# Fitting a minibinder to a DUF3253 domain

How does a small helical protein hold on to a surface that mixes charged side chains with nonpolar patches and exposed loop backbone? Charges need partners, nonpolar groups need cover, and any polar group taken out of water needs a new hydrogen bond. That is the problem posed by this target, a DUF3253 domain-containing protein from Actinomycetota.

Target: MQPVDTALEVAILELLAGRARDASICPSEAARHVGGETWRALMEPARMAARRLVERGEVQITQAGRVVDPSRAKGPIRVRRSRR

Starting binder, 71 residues: PEYRRLLAELGEDNERFIKAFEEAYDDVAYALENEGASLENLREMVEHWAEGIVDEDKREKFIKVFEILLA

In silico complex, binder last:
């Protein structure tokens, strides 16, 4: 795993920690946090970082407010902390 | 870009607001170009960005301009 992939995971968790418990973020927020103006190149890595966090039970990926299977999600996603 | 004209017509020249609008616009464009976004997907994205705008008048203008752009 590349250092940028770890940085994107950290960025997702830090952004969520700075928000209300049930708030969500878009992957672009993490991509911008890490890459600034190069964020577009980091969008797919950020989406993949979110999937790794789902696998670890740390976050959920949602679309239209519903938790979705990350491997089947098509289109833009949002990421939130796991409720459990 | 067209949104600058629309924002100016609504009297919005606050630089933080315009920057937030630009970031949302770029996200929408990325989703259309790269993620196969549906109109419903784009509306949800706009609502997400709008949630971060505390000033109710600015938030309504933000949404209104996107409604025009997405029409």
């Amino acid at each position: 795993m590349q250092p940028v992939d770890t940085a994107l995971e950290v960025a997702i968790l830090e952004l969520l920690a700075g928000r209300a418990r049930d708030a969500s973020i878009c992957p672009s927020e993490a991509a911008r946090h890490v890459g600034g103006e190069t964020w577009r190149a980091l969008m797919e890595p950020a989406r993949m970082a979110a999937r790794r966090l789902v696998e670890r039970g740390e976050v959920q990926i949602t679309q239209a407010g519903r938790v979705v299977d990350p491997s089947r999600a098509k289109g833009p996603i949002r990421v939130r902390r796991s409720r459990r | 870009p067209e949104y600058r004209r629309l924002l100016a017509e609504l009297g919005e020249d606050n630089e933080r607001f315009i920057k937030a609008f630009e970031e949302a616009y770029d996200d929408v464009a990325y989703a259309l170009e790269n993620e196969g976004a549906s109109l419903e997907n784009l509306r949800e994205m706009v609502e997400h960005w709008a949630e971060g705008i505390v000033d109710e008048d600015k938030r309504e203008k933000f949404i209104k301009v996107f409604e025009i752009l997405l029409a």

All structures and changes in binding described here are computed, and none is measured. Every mutation is in the binder, and each variant is compared with the baseline, the best design so far.

## 1. Positions 27, 30, 35 and 51

What happens with glutamine in place of Asp27, isoleucine in place of Tyr30, valine in place of Glu35 and arginine in place of Glu51? Asp27 and Glu35 form salt bridges with target Arg32 and Arg47. Tyr30 lies against target Trp39, Arg40 and Met43, while Glu51 has no lasting contact.

Prediction: This is expected to hurt badly, and no reliable pose emerges. Removing two charge partners and a broad ring together plausibly costs too much.

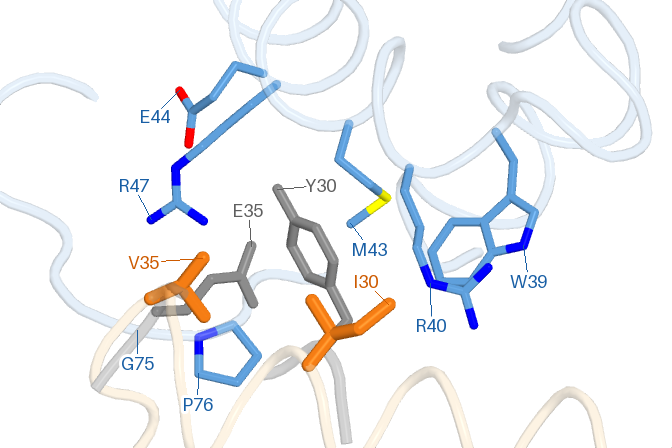
Ile30 and Val35 overlaid on the earlier pose near target Trp39, Met43 and Arg47, with old side chains gray, new ones orange and target residues blue. Only one of the repeated predictions is pictured each time, with dashes for its possible hydrogen bonds; the text goes by what most predictions agree on, which may be fewer bonds.

## 2. Position 48

What about tyrosine in place of His48? The histidine touches target Ile25, Cys26 and Arg78, and hydrogen-bonds to target Glu29 and Arg78.

Prediction: Tyrosine is expected to help, and this becomes the baseline. Yet it touches only Arg78, and binder Glu44 loses its salt bridge to that arginine. The contacts do not explain the gain.

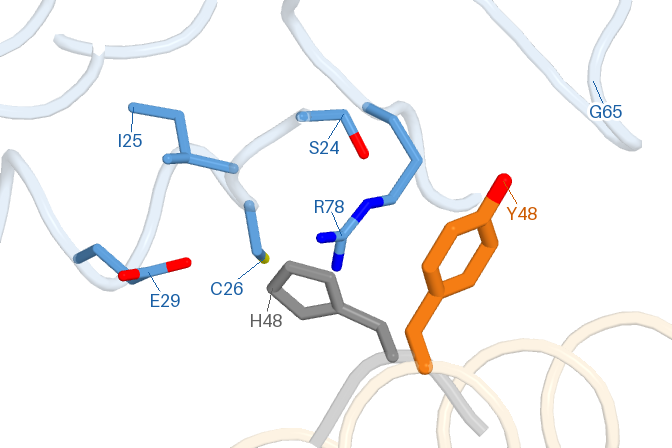
Tyrosine in place of His48, near target Ile25, Glu29 and Arg78.

## 3. Position 41

Asn41 rests on target Pro76. What does glutamine in place of Asn41 do?

Prediction: Little change is expected, so the baseline stays. The longer amide reaches the backbone of target Lys74 and other contacts appear, but binder Glu44 loses its hydrogen bond to target Ala64. Gains and losses may cancel.

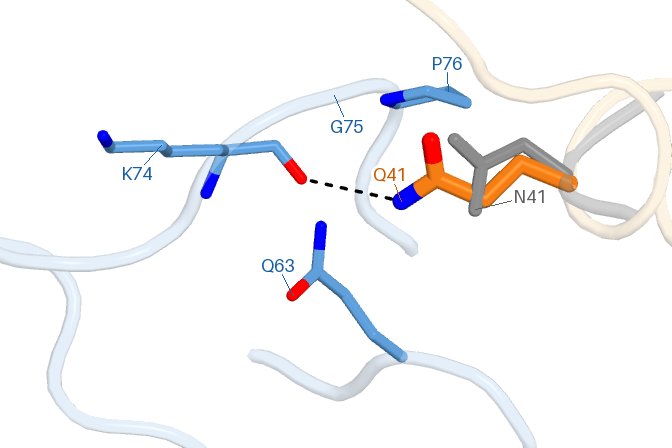
Glutamine in place of Asn41, near target Lys74 and Pro76.

## 4. Positions 31, 44, 45 and 48

Consider tyrosine in place of Ala31, aspartate in place of Glu44, phenylalanine in place of Met45 and glutamate in place of Tyr48. On the target, Ala31 grazes Pro76, Met45 rests on it, Glu44 bonds to the Ala64 backbone and Tyr48 touches Arg78. What follows?

Prediction: The set is expected to hurt greatly. Tyr31 reaches target Met43 and Pro76, but binder Glu35 and Ala37 come away from that proline, and Glu35 sits near the target's like-charged Glu44. Crowding and repulsion may both contribute.

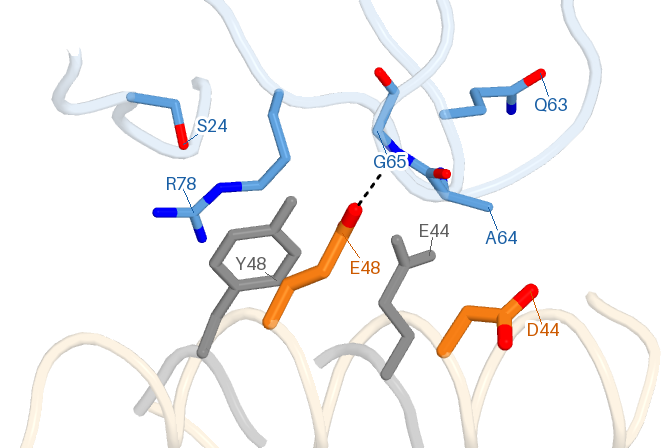
Glu48 and Asp44 in the binder, near target Ala64, Gly65 and Arg78.

## 5. Position 41

How does valine in place of Asn41 fare against target Pro76, the asparagine's contact?

Prediction: Valine is expected to hurt. It still touches the proline, while binder Glu44 loses its bond to target Ala64. Glutamine loses that bond harmlessly, so the difference may be valine's branching or its lack of an amide.

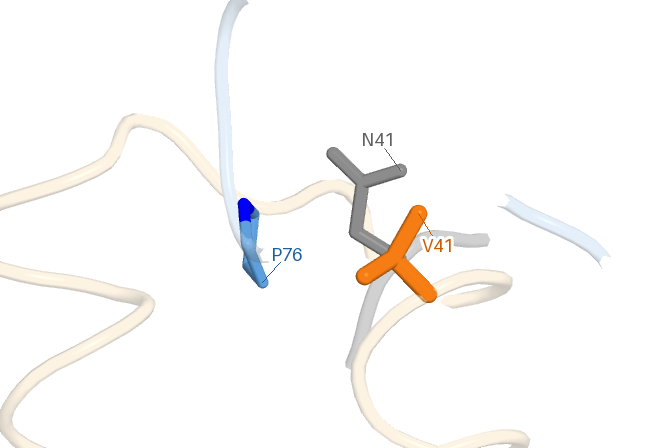
Valine in place of Asn41, beside target Pro76.

## 6. Position 60

Does alanine in place of Glu60 matter? This helix 4 residue has no stable target contact.

Prediction: It is expected neither to help nor to hurt. Alanine also stays clear of the target, though binder Glu35 gains a backbone hydrogen bond with target Gly75.

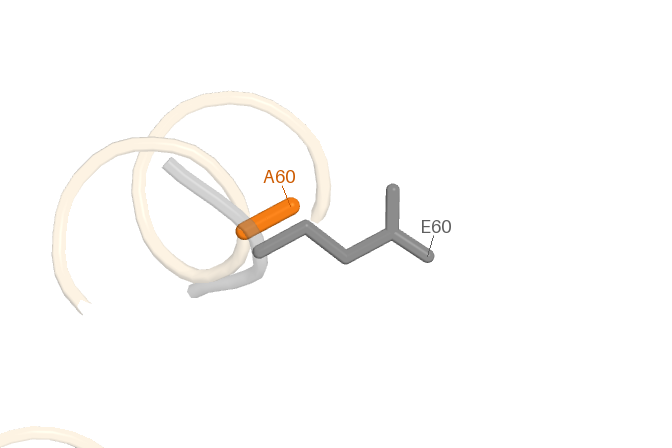
Alanine in place of Glu60, with no target residue close enough to draw.

## 7. Positions 27, 37, 44 and 48

What of asparagine in place of Asp27, aspartate in place of Ala37, serine in place of Glu44 and tryptophan in place of Tyr48? The originals meet target Ser28 and Arg32, Pro76, Ala64 and Arg78, respectively.

Prediction: Together they are expected to hurt severely, leaving the binder's placement uncertain. Asparagine cannot form the Arg32 salt bridge, one possible cause among several.

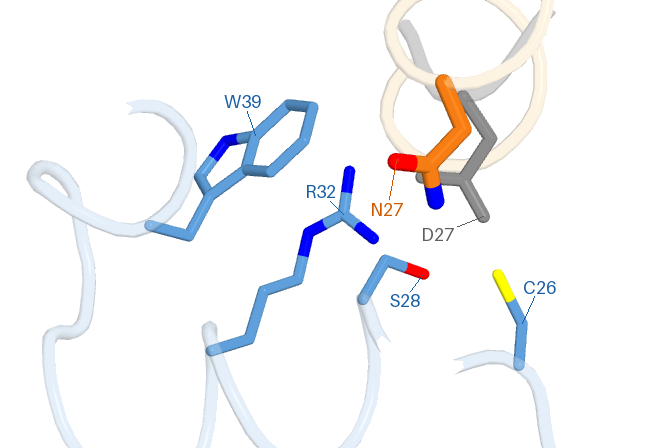
Asparagine in place of Asp27, overlaid on the earlier pose near target Ser28 and Arg32.

## 8. Positions 23, 26, 37 and 48

Take tyrosine in place of Glu23, asparagine in place of Asp26, glycine in place of Ala37 and isoleucine in place of Tyr48. On the target, Glu23 contacts Arg32, Asp26 pairs with Arg40, Ala37 touches Pro76 and Tyr48 touches Arg78. Which way does binding move?

Prediction: The mutations are expected to hurt substantially. The Arg40 salt bridge becomes a hydrogen bond, and Gly37 only brushes Pro76. Weaker charge pairing and looser packing probably share the blame.

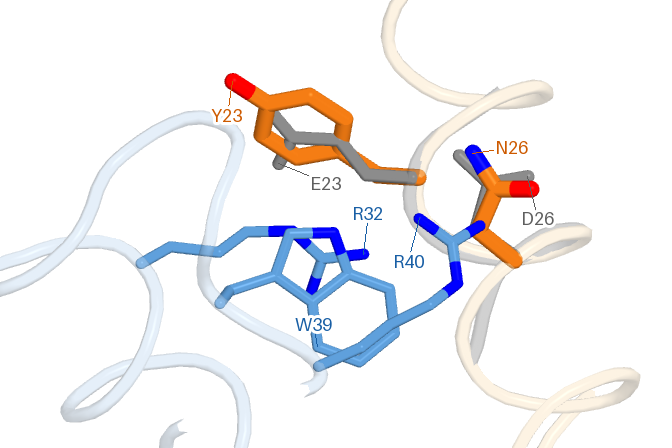
Asn26 and Tyr23 in the binder, near target Arg32, Trp39 and Arg40.

## 9. Positions 23, 41, 44 and 45

What results from isoleucine in place of Glu23, glutamine in place of Asn41, aspartate in place of Glu44 and leucine in place of Met45? Glu23 contacts target Arg32, Glu44 bonds to target Ala64, and the other two rest on target Pro76.

Prediction: This combination is expected to help, and all four mutations enter the baseline. Ile23 keeps the backbone bond to Arg32, Gln41 bonds to the target's Lys74 backbone, and Asp44 gains a backbone hydrogen bond to target Arg78, which Leu45 grazes. Binder Tyr48 now engages target Ser24 and Ile25. The fit may be better overall, but no single mutation earns the credit, and Gln41 alone is neutral.

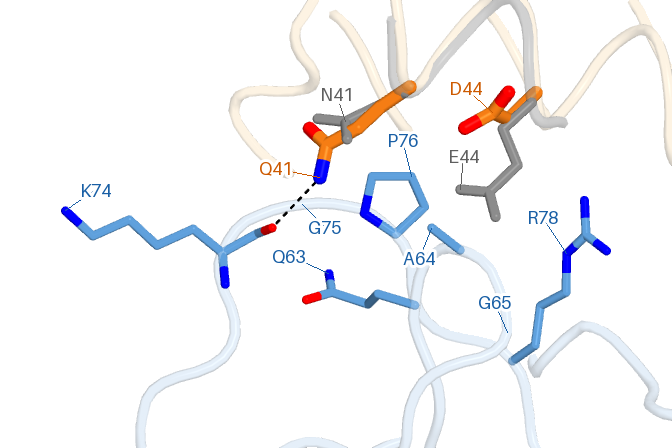
Gln41 and Asp44 in the binder, near target Lys74, Pro76 and Arg78.

## 10. Position 32

Leu32 belongs to helix 2 but has no steady partner on the target. What about alanine in place of Leu32?

Prediction: Essentially no effect is expected, presumably because alanine makes no lasting contact either.

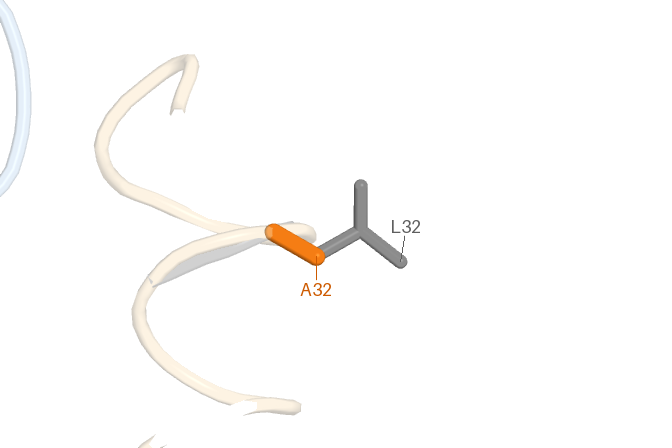
Alanine in place of Leu32, with no target residue in drawing range.

## 11. Positions 19, 41, 48 and 57

Suppose we put glutamate in place of each of Lys19, Gln41 and Asp57, and glycine in place of Tyr48. Gln41 bonds to target Lys74, and Tyr48 contacts target Ser24, Ile25, Cys26, Glu29 and Arg78. The other two lack stable contacts. What then?

Prediction: Expect this to hurt a great deal. Gly48 scarcely reaches Arg78, and Glu41 loses the Lys74 bond. A likely reading is that glycine leaves a gap and a carboxylate cannot stand in for an amide donor.

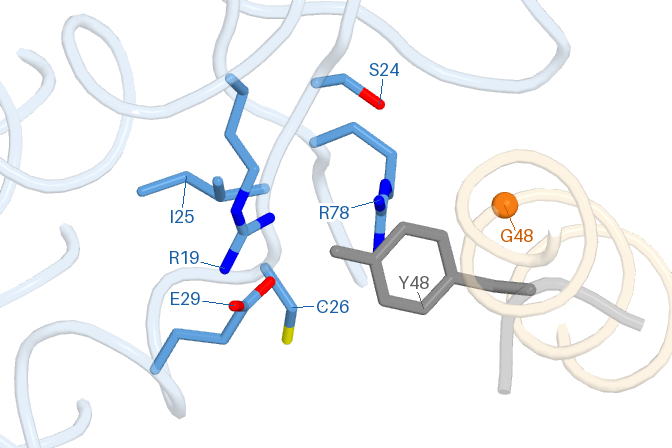
Glycine in place of Tyr48, near target Ile25, Glu29 and Arg78.

## 12. Position 37

Ala37 sits in a binder loop against target Pro76. How does leucine in place of Ala37 compare?

Prediction: This lone mutation is expected to hurt sharply. Leucine still touches Pro76, but binder Ala31 loses that proline and binder Asp26 loses target Trp39. The extra bulk may wedge helix 2 out of position.

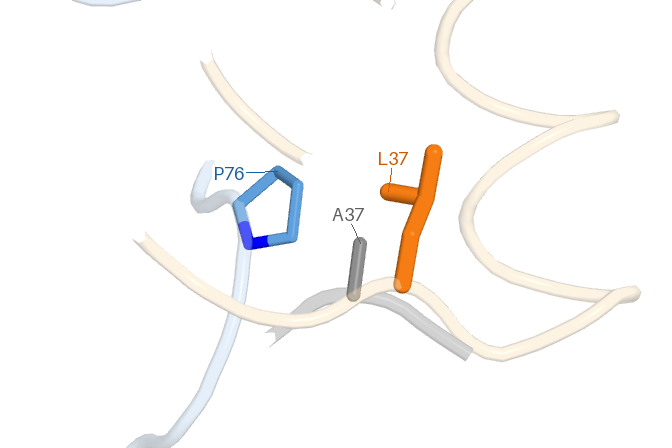
Leucine in place of Ala37, beside target Pro76.

## 13. Positions 5, 23, 41 and 48

What happens with lysine in place of Arg5 and glutamate in place of each of Ile23, Gln41 and Tyr48? Arg5 has no steady contact. The others meet target Arg32, Lys74 and the patch around Glu29, respectively.

Prediction: The variant is expected to hurt markedly. Glu48 forms a salt bridge with target Arg78, but the ring's other contacts vanish, as does the Lys74 bond. One new charge pair apparently cannot cover those losses.

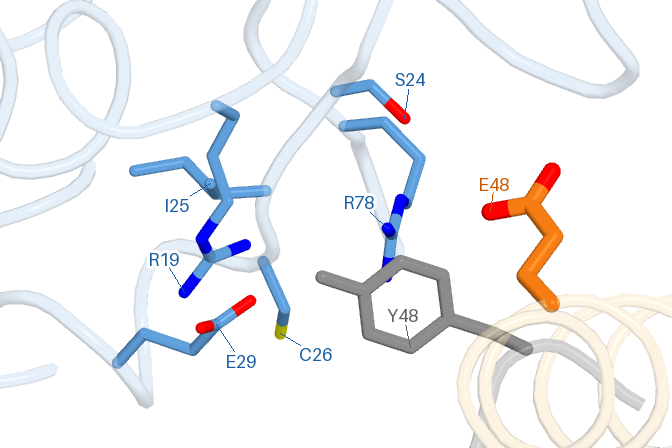
Glutamate in place of Tyr48, near target Glu29 and Arg78.

## 14. Position 20

Ala20 makes no stable target contact. What would tyrosine in place of Ala20 change?

Prediction: Binding is expected to stay about level. Even this large ring finds no steady partner, so the baseline stands.

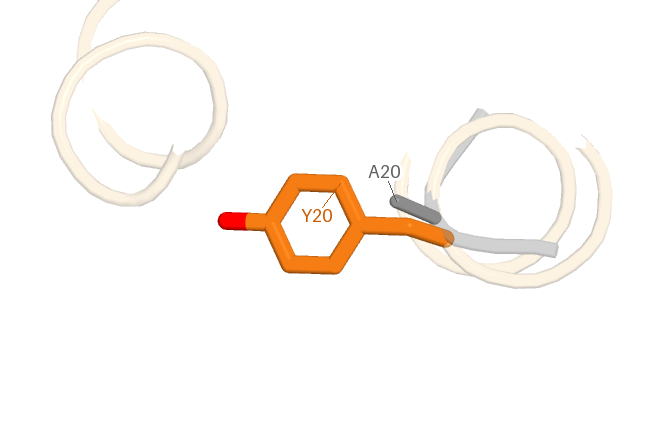
Tyrosine in place of Ala20, with no target residue near enough to show.

## 15. Positions 30, 37, 44 and 45

Now take histidine in place of Tyr30, isoleucine in place of Ala37, glutamate in place of Asp44 and glutamine in place of Leu45. On the target, Tyr30 covers Trp39, Arg40 and Met43, Ala37 meets Pro76, Asp44 bonds to Arg78 and Leu45 brushes it. What is the effect?

Prediction: These mutations are expected to hurt heavily, and no dependable pose is found. Isoleucine may crowd Pro76 as leucine seems to, and histidine offers a smaller, more polar ring.

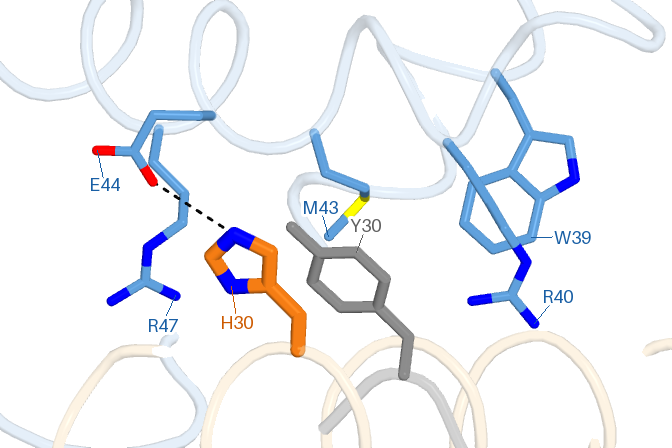
Histidine in place of Tyr30, near target Trp39, Arg40 and Met43.

## 16. Positions 31, 41, 45 and 48

How about lysine in place of Ala31, glutamate in place of Gln41, valine in place of Leu45 and glycine in place of Tyr48? Ala31 and Gln41 touch target Pro76, Leu45 grazes target Cys26 and Arg78, and Tyr48 spans the patch around target Glu29.

Prediction: Here the changes are expected to hurt considerably. Lys31, Glu41 and Val45 all touch Pro76, but Gly48 keeps almost no contact and binder Asp27 loses its bridge to target Arg32. The disturbance seems to spread across the interface.

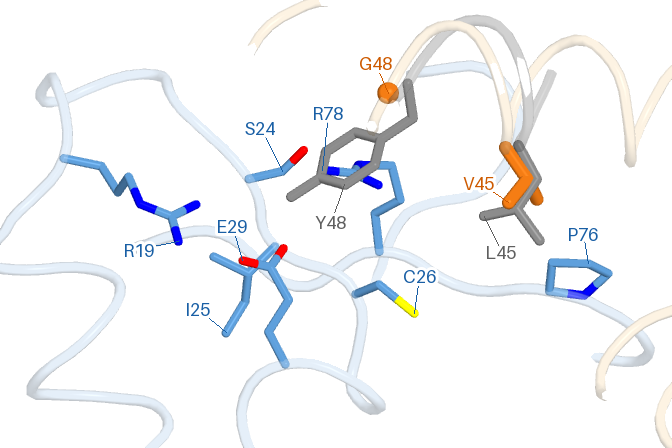
Gly48 and Val45 in the binder, near target Glu29, Pro76 and Arg78.

## 17. Position 29

Does valine in place of Ala29, a helix 2 residue without a lasting target contact, make a difference?

Prediction: No appreciable change is expected. Valine likewise stays out of the interface, which probably explains the tolerance.

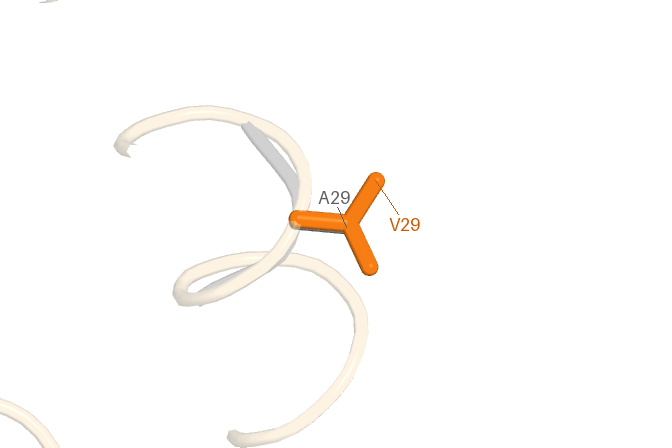
Valine in place of Ala29, with no target residue close enough to appear.

## 18. Positions 27, 30, 31 and 48

What follows from tyrosine in place of Asp27, alanine in place of Tyr30, valine in place of Ala31 and glutamine in place of Tyr48? The originals contact target Arg32, Trp39, Pro76 and Glu29, respectively, among other residues.

Prediction: This is expected to hurt severely, with no trustworthy pose. Losing both original rings and a salt bridge likely removes too much support.

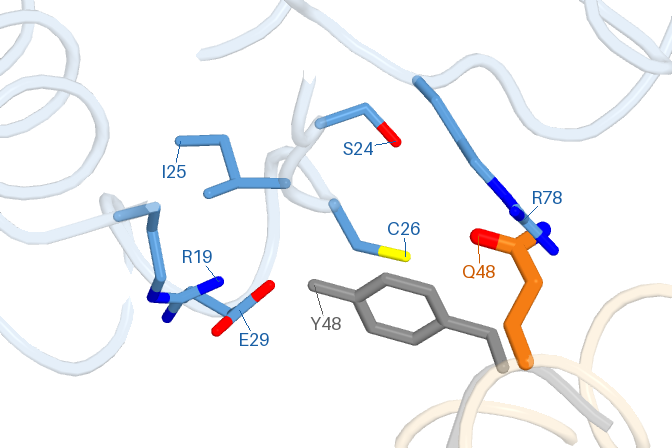
Glutamine in place of Tyr48, overlaid on the earlier pose near target Ile25, Glu29 and Arg78.

## What this target wants

The best design is variant 9, carrying Ile23, Gln41, Asp44, Leu45 and Tyr48. It is predicted to bind far better than the start, with a confidently modelled interface.

Final binder: PEYRRLLAELGEDNERFIKAFEIAYDDVAYALENEGASLEQLRDLVEYWAEGIVDEDKREKFIKVFEILLA

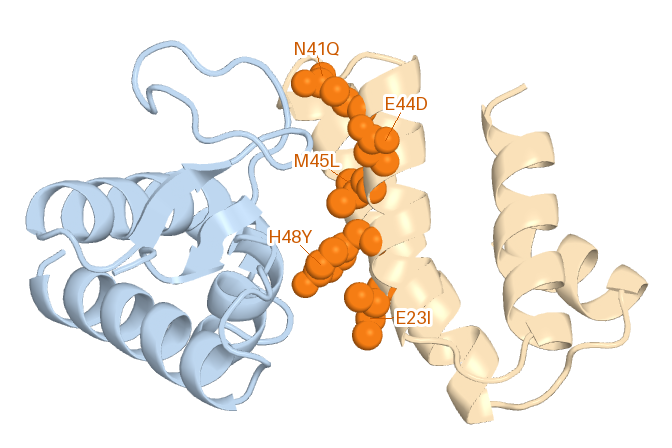
The final complex, with the target pale blue, the binder pale orange and side chains that differ from the start as orange spheres.

The predictions favor acidic side chains at binder positions 26, 27 and 35, facing target Arg40, Arg32 and Arg47, and tyrosine at 30 against target Trp39 and Met43. None of these is tested alone. Tyrosine at 48, lying between target Glu29 and Arg78, has direct support over histidine.

Around target Pro76, they favor small alanines at 31 and 37 and an amide at 41. Ile23, Asp44 and Leu45 are favored only as a group with Gln41. Binder positions 20, 29, 32 and 60 tolerate the mutations tried.

The predictions argue against bulk at 37 and valine at 41. They also disfavor combinations that strip out the arginines' charge partners or replace either interface tyrosine.